Mutating a nanobody against a DUF721 domain

A tyrosine on a short strand, flanked by a proline and a lysine, marks one edge of this site on a DUF721 domain-containing protein from Calditrichota. Beside it lie helices bearing both hydrophobic and charged side chains. The binder was a 116-residue nanobody.

Target sequence: MMARHRRTEKHIRDVLLGLFKQMGMKERFEENLSIAFWDVTVGKEIARHTEPYKVADGILFVRVDNDVWRTELTYMKNEILHKLNRKIGKKAITEIKFY

Starting nanobody: EVQLVESGGGLVQAGGSLGLSCSASGLILIALLDGWYRQAPGKQREFVARISITGDIVYADTVKGRFTISRDNAKNTVYLQMNSLKPEDTAVYYCSSYFVGLGRYWGQGTLVTVSS

In silico complex, binder last:
């Protein structure tokens, strides 16, 4: 399970790297992986109450559908950041803003 | 210019089924995240279903078990199969996609009306 999951993520990462290099946008590559990995990182319960909608300058922007989850996610922010950057393979995201 | 176009909306009786599709126009586009949302009159837009490039699928509780999202990457098309429709499912349905290097786009919406 874990090994298969990580292999799938590595394959997607390599494909996206190639596409961003072709587009001349290598510097934005790692940030965009945060959009791709949000659901798998936070799990289905959190994912269905959240929507990653923008990434810029190391900041991931996430819309949240209620105040309870917005508060809970704010307390979990550093854990989520760590997990996202771990899947990305470097510290690409430095902040998450919940709206 | 990238444009998302929804199709498949219409009038259907409660208990019936309807399939929606959303196609992207433009050059080769890679979607990181595809989703369906809906807005009933007088209500806020709400999340319905989403599928990520990693293959993860998420559904809203109100549609889980009745709706199925899928994507055909070769056609740049995302689908929403809606079964066991209820009058509460009546809404304008919007697709939204986040494309590599381009960001997020929204369709114009397609109306689904479920009569009792």

Residues are numbered sequentially along each chain, not by an antibody scheme. All structures and binding effects described here came from calculation rather than experiment.

At the start, the nanobody's CDR1 lay against hydrophobic helix residues, CDR2 and the framework met target D39 and R48, and CDR3 reached target F20 and Y53. Each mutant was made from, and compared with, the best design up to that point, called the working design. Mutations always refer to the nanobody.

1. R104N left predicted binding about the same. In CDR3, R104 had lain against target E51 and Y53 and formed a salt bridge with E51, while sitting near the like charge of target R63. Asparagine only grazed E51 and Y53, and nanobody Y98 gained contact with target N32. Losing an attraction and a repulsion together may have evened out. The starting sequence remained the working design.

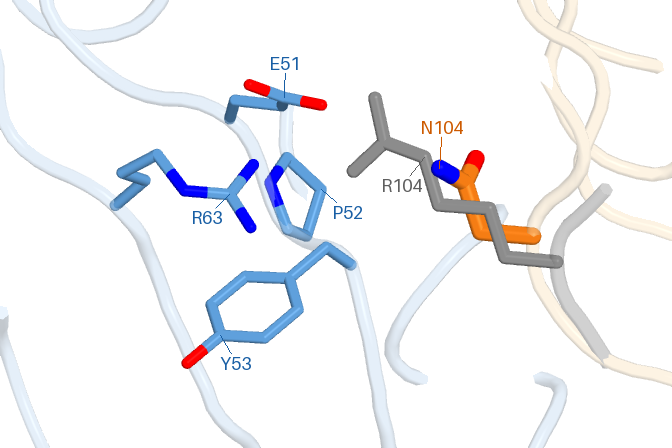
R104N near target E51, Y53 and R63, with the old side chain gray, the new one orange and target residues blue. Each close-up shows one of several predicted models, with close polar atoms joined by dashes; some don't hold up in repeat predictions, and the text doesn't count them.

2. With V58I and Y98R, computed binding went down sharply. V58 in CDR2 had rested against target D39, A47 and R48, and Y98 in CDR3 against target I35 and Y53. The mutant could not be placed reliably, so its contacts were unknown and neither mutation could be singled out.

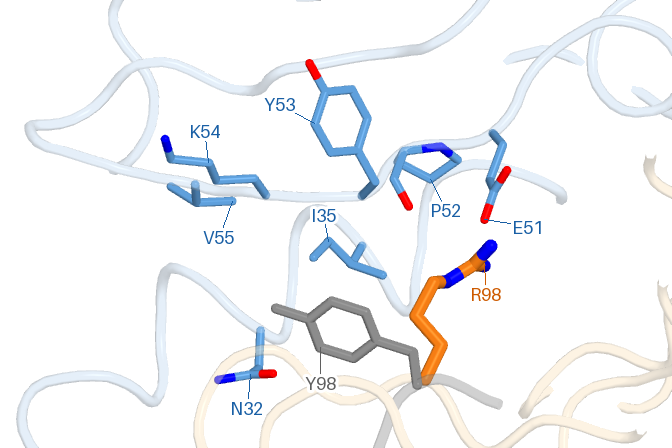
Y98R beside target I35 and Y53.

3. L33I underperformed in silico. This CDR1 residue touched target I35 and P52 both before and after, and nanobody R104 even gained a hydrogen bond to the P52 backbone. The contacts did not explain the loss, although isoleucine's branch near the backbone may have fitted less comfortably.

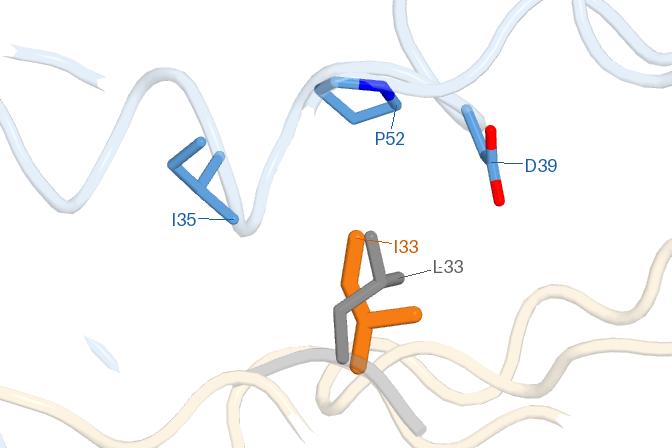
L33I with target I35, D39 and P52.

4. Combining L33R, I53V and Y98R made predicted binding much weaker. R33 formed salt bridges with target D39 and E51 but left I35. In CDR2, V53 settled against target I12 and A36, and R98 kept the tyrosine's partners while hydrogen-bonding to the target Y53 backbone. However, nanobody Y37 lost target E51, V58 lost target D39, and R50 lost its bond to the target T50 backbone. The new charges may have disturbed an established network.

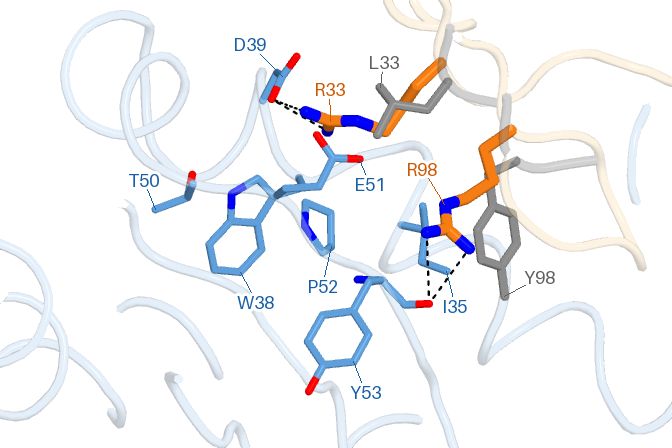
Y98R and L33R among target I35, D39, E51 and Y53.

5. Y98S alone sent computed binding far down, and no dependable complex emerged. Serine retains a hydroxyl but lacks the ring, suggesting that the broad surface against target I35 and Y53 was what mattered.

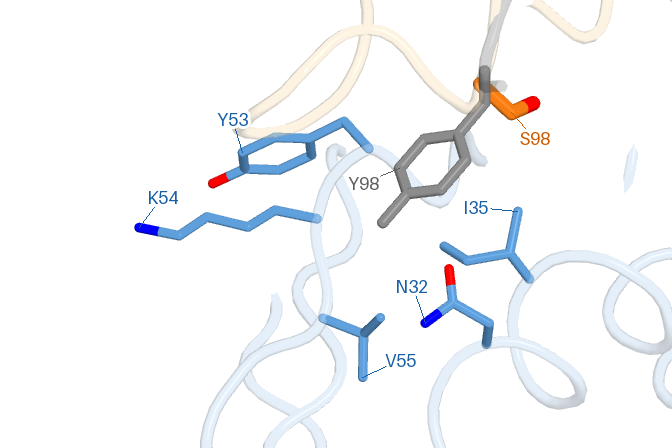
Y98S near target I35 and Y53, with the mutant laid onto the earlier design's pose.

6. The S52F and Y98V mutant underperformed badly in silico, with no trustworthy placement. S52 in CDR2 had only brushed target A36, and phenylalanine may have been too large there. Valine, though hydrophobic, may have been too short to span target I35 and Y53. The two effects could not be separated.

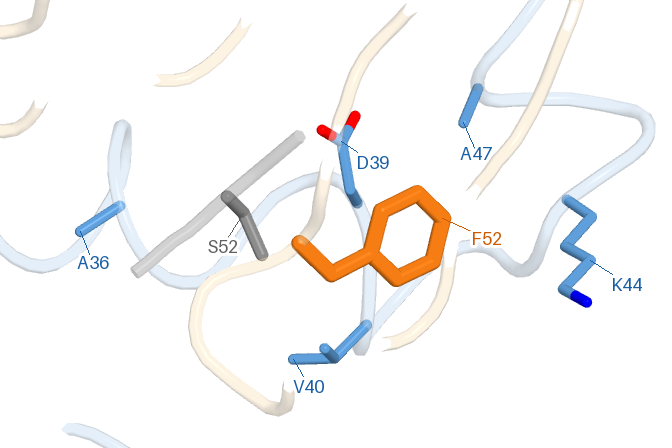
S52F near target A36, D39 and V40.

7. For Y98E, predicted binding was far weaker, and the nanobody's position was again uncertain. Glutamate removed the ring and brought a charge to target I35 and Y53, probably a poor exchange on this largely nonpolar surface.

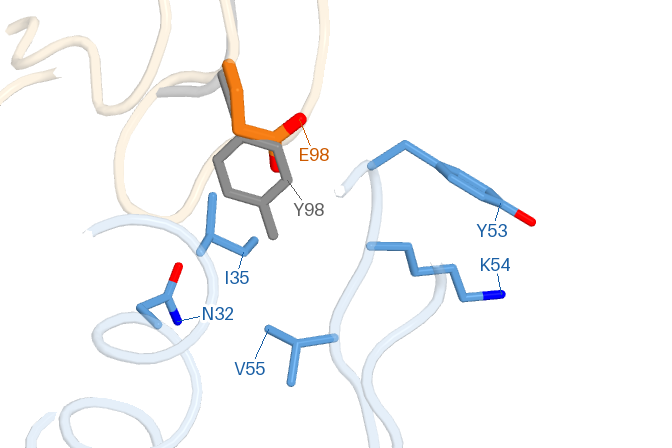
Y98E beside target I35 and Y53.

8. With S52A and V100A, computed binding went up. A52 lightly touched target A36 and D39, while A100 in CDR3 kept the valine's contact with target F20. Next door, the backbone of nanobody G101 gained a hydrogen bond to target N32. Smaller side chains may have let the loops settle closer, though neither mutation was tested alone. This mutant became the working design.

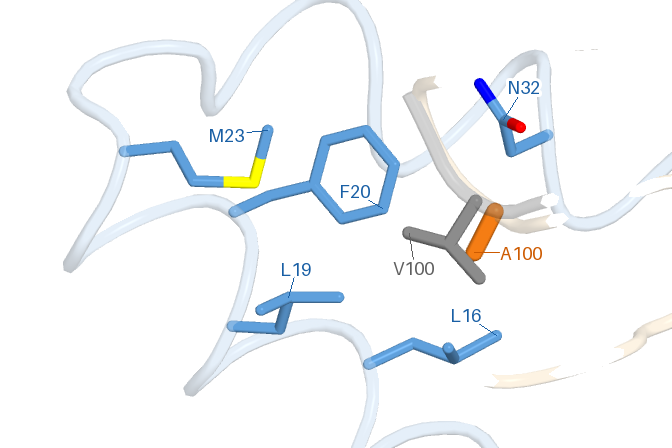
V100A near target F20, M23 and N32.

9. L32I, I53S and R104T together made predicted binding much weaker. In CDR1, L32 had touched target L16, N32, I35 and A36, whereas isoleucine kept only N32 and I35. Serine gave up I53's hold on target I12 and scarcely reached A36. T104 traded the arginine's contacts, including the salt bridge to target E51, for a hydrogen bond to the target Y53 backbone. The nanobody also moved on the site, with its Y37 losing target E51 and its T54 losing target I12. Thinner hydrophobic contact was a plausible cause.

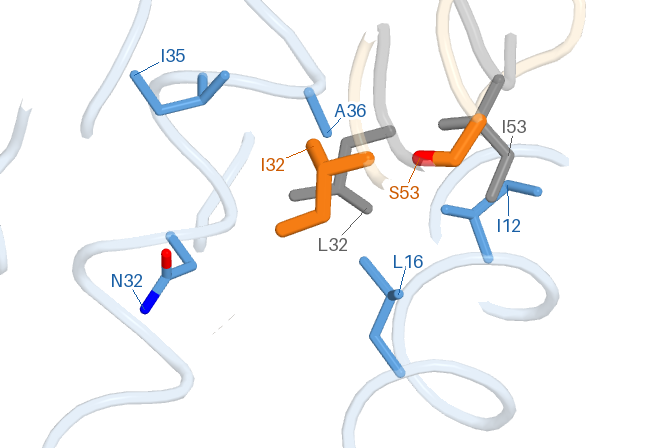
L32I and I53S facing target I12, L16, I35 and A36.

10. Computed binding fell steeply with I30V and A52L. The shorter V30 in CDR1 kept target L19 but lost L16. L52 pressed against target D39, while nanobody L32, L33 and D56 lost target A36, I35 and V40, respectively. As with phenylalanine earlier, bulk at position 52 may have held the surfaces apart, although both mutants carried a second change.

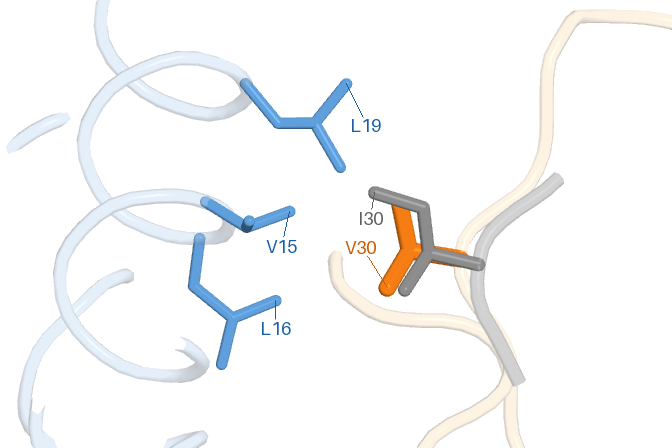
I30V beside target V15, L16 and L19.

11. T54D with G101N underperformed by a wide margin in silico. In CDR2, D54 kept the threonine's contact with target I12 but lost F37. N101 preserved the backbone bond to target N32 and added hydrogen bonds to N32 and the target M25 backbone. Meanwhile nanobody I30, L32 and I53 lost target L16, I35 and I12, respectively. The added polar bonds apparently could not repay the lost hydrophobic contact.

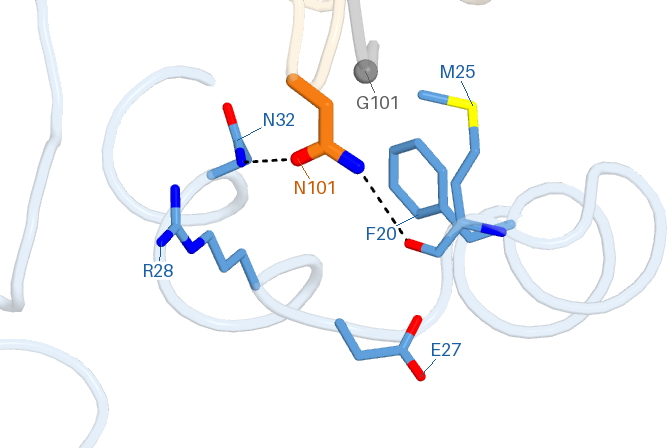
G101N near target M25, R28 and N32.

12. For L32I plus G101R, predicted binding was much weaker, and no credible arrangement was found. Both positions had met target N32, L32 through its side chain and G101 through its backbone. Isoleucine may again have fitted poorly, or the loop may have needed glycine's small size and flexibility.

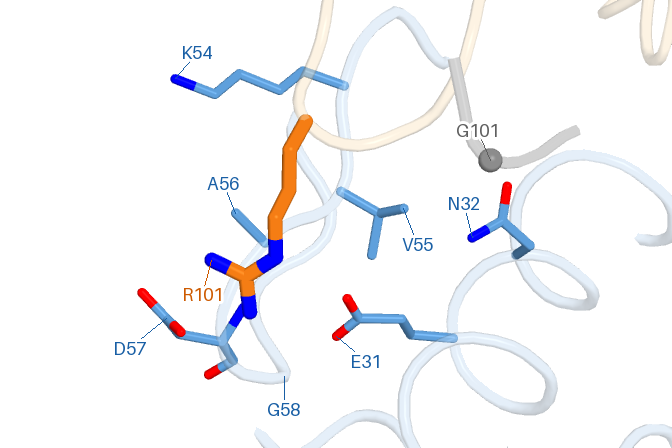
G101R near target E31 and N32, with the mutant overlaid on the earlier design's pose.

13. R50A and F99P drove computed binding far down and left the complex unresolved. R50 in CDR2 had formed a salt bridge with target D39 and hydrogen bonds to the backbone of target A47 and T50, which alanine's side chain cannot do. F99 had only skimmed target N32, but proline could have distorted CDR3, so the cause remained ambiguous.

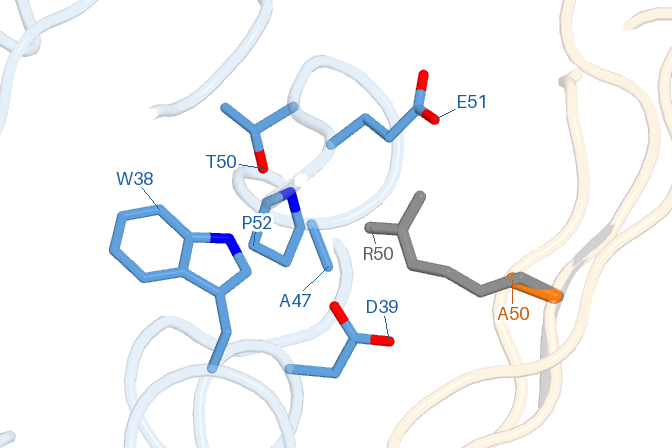
R50A near target D39, A47 and T50, with the mutant laid onto the earlier design's pose.

14. With L32E and I57V, predicted binding was far weaker. Position 57 in CDR2 stayed in faint contact with target K44. E32 kept only target A36, nanobody I30 lost target L16, and G101 lost its bond to target N32, although nanobody Y98 and A100 made new contacts with that residue. A charge in the leucine's hydrophobic seat was the likelier cause.

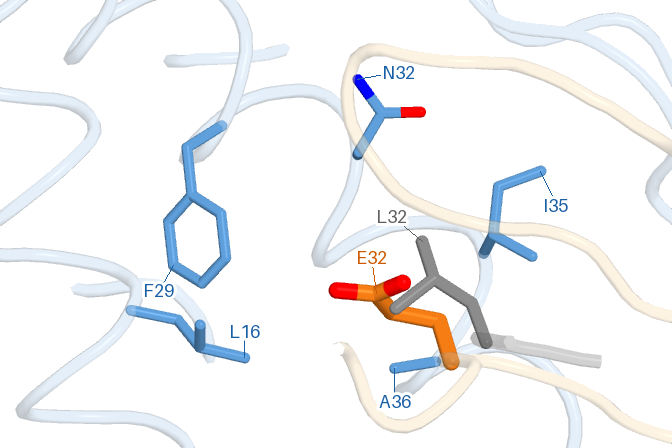
L32E among target L16, N32, I35 and A36.

15. Y98E, now on the S52A and V100A background, underperformed in silico, though less severely than before. E98 still touched target I35, but both it and nanobody R104 lost target Y53. This suggested that the ring also helped hold its neighbour against the strand.

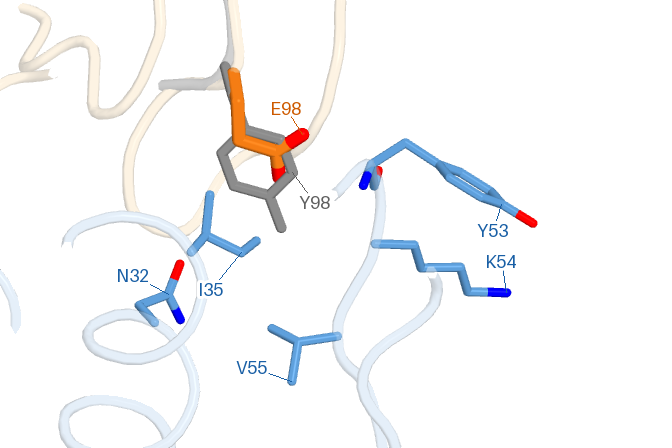
Y98E near target N32, I35 and Y53.

16. L32Y made computed binding drop sharply, with no reliable model of the complex. The space among target L16, N32, I35 and A36 was probably too tight for tyrosine. Together with the isoleucine and glutamate mutants, this pointed to a need for leucine's shape as well as its hydrophobicity.

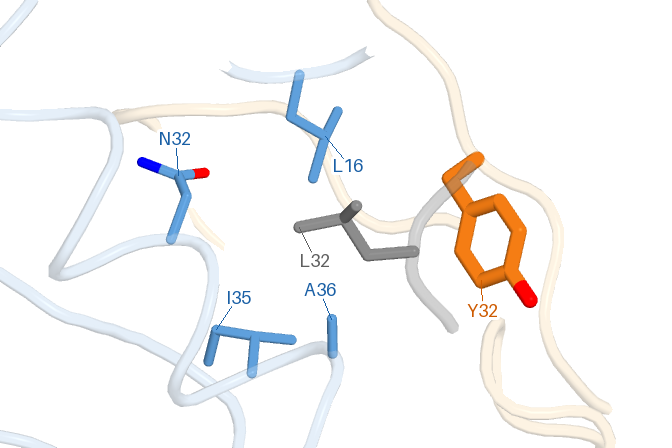
L32Y among target L16, I35 and A36, with the mutant overlaid on the earlier design's pose.

17. With L29S, D34M and R104N, predicted binding was stronger. In CDR1, S29 touched target L19, where leucine had made no lasting contact, and position 34 had no consistent target partner before or after. N104 gave up the salt bridge to target E51 and the bond to the target P52 backbone, and only brushed Y53. Since R104N had been neutral on the starting sequence, the CDR1 mutations may have supplied the gain, but the contacts did not settle this. All three were carried into the working design.

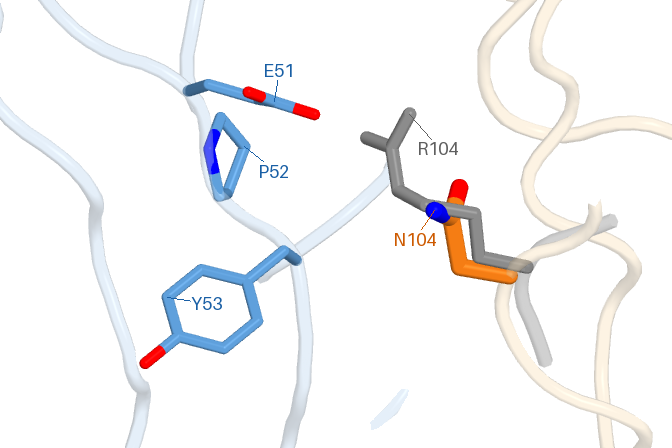
R104N near target E51, P52 and Y53.

18. L33Y outperformed the working design in silico and was kept. Tyrosine retained the leucine's contacts with target I35 and P52 and added hydrogen bonds to target E51 and the P52 backbone. Nanobody S96 also bonded to E51 and N104 closed onto target Y53, while T54 lost target I12. Unlike isoleucine or arginine, tyrosine apparently could both cover the hydrophobic patch and reach its polar rim.

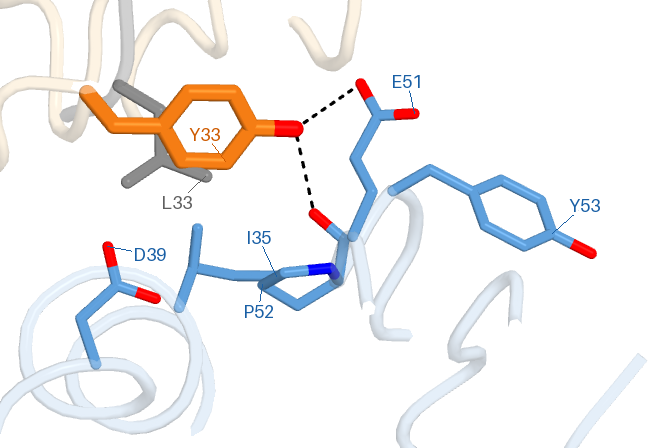
L33Y with target I35, E51 and P52.

The best design carried L29S, L33Y, D34M, S52A, V100A and R104N. Its predicted binding was far stronger than that of the start, and its interface was modelled with confidence.

Final nanobody: EVQLVESGGGLVQAGGSLGLSCSASGLISIALYMGWYRQAPGKQREFVARIAITGDIVYADTVKGRFTISRDNAKNTVYLQMNSLKPEDTAVYYCSSYFAGLGNYWGQGTLVTVSS

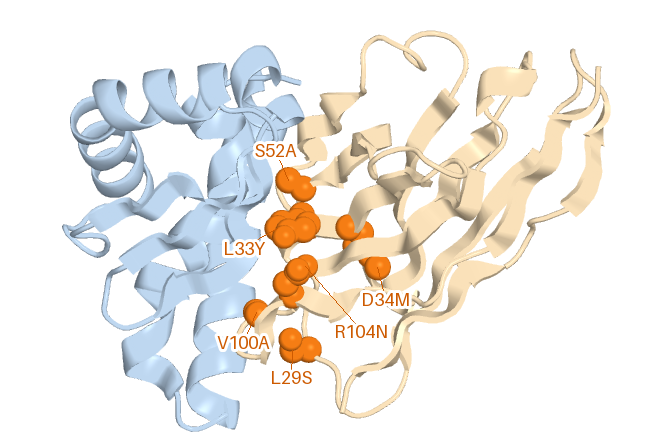
The final complex, with the target pale blue, the nanobody pale orange and side chains that differ from the start as orange spheres.

Against this target, the predictions favored a closely fitted hydrophobic centre: nanobody L32 among target L16, I35 and A36, with I30 on target L16 and L19 and I53 on target I12. Along the strand they favored tyrosines, Y98 across target I35 and Y53, and Y33 bonding to target E51 and the P52 backbone. The final interface also kept salt bridges from nanobody R50 to target D39 and from D61 to target R48, though neither was tested alone, while position 104 did not need its charge. Small residues appeared to suit nanobody positions 52, 100 and 101, on evidence from combined mutations. The predictions argued against replacing L32 or Y98, adding bulk at position 52, and buying new salt bridges or hydrogen bonds at the cost of hydrophobic contact.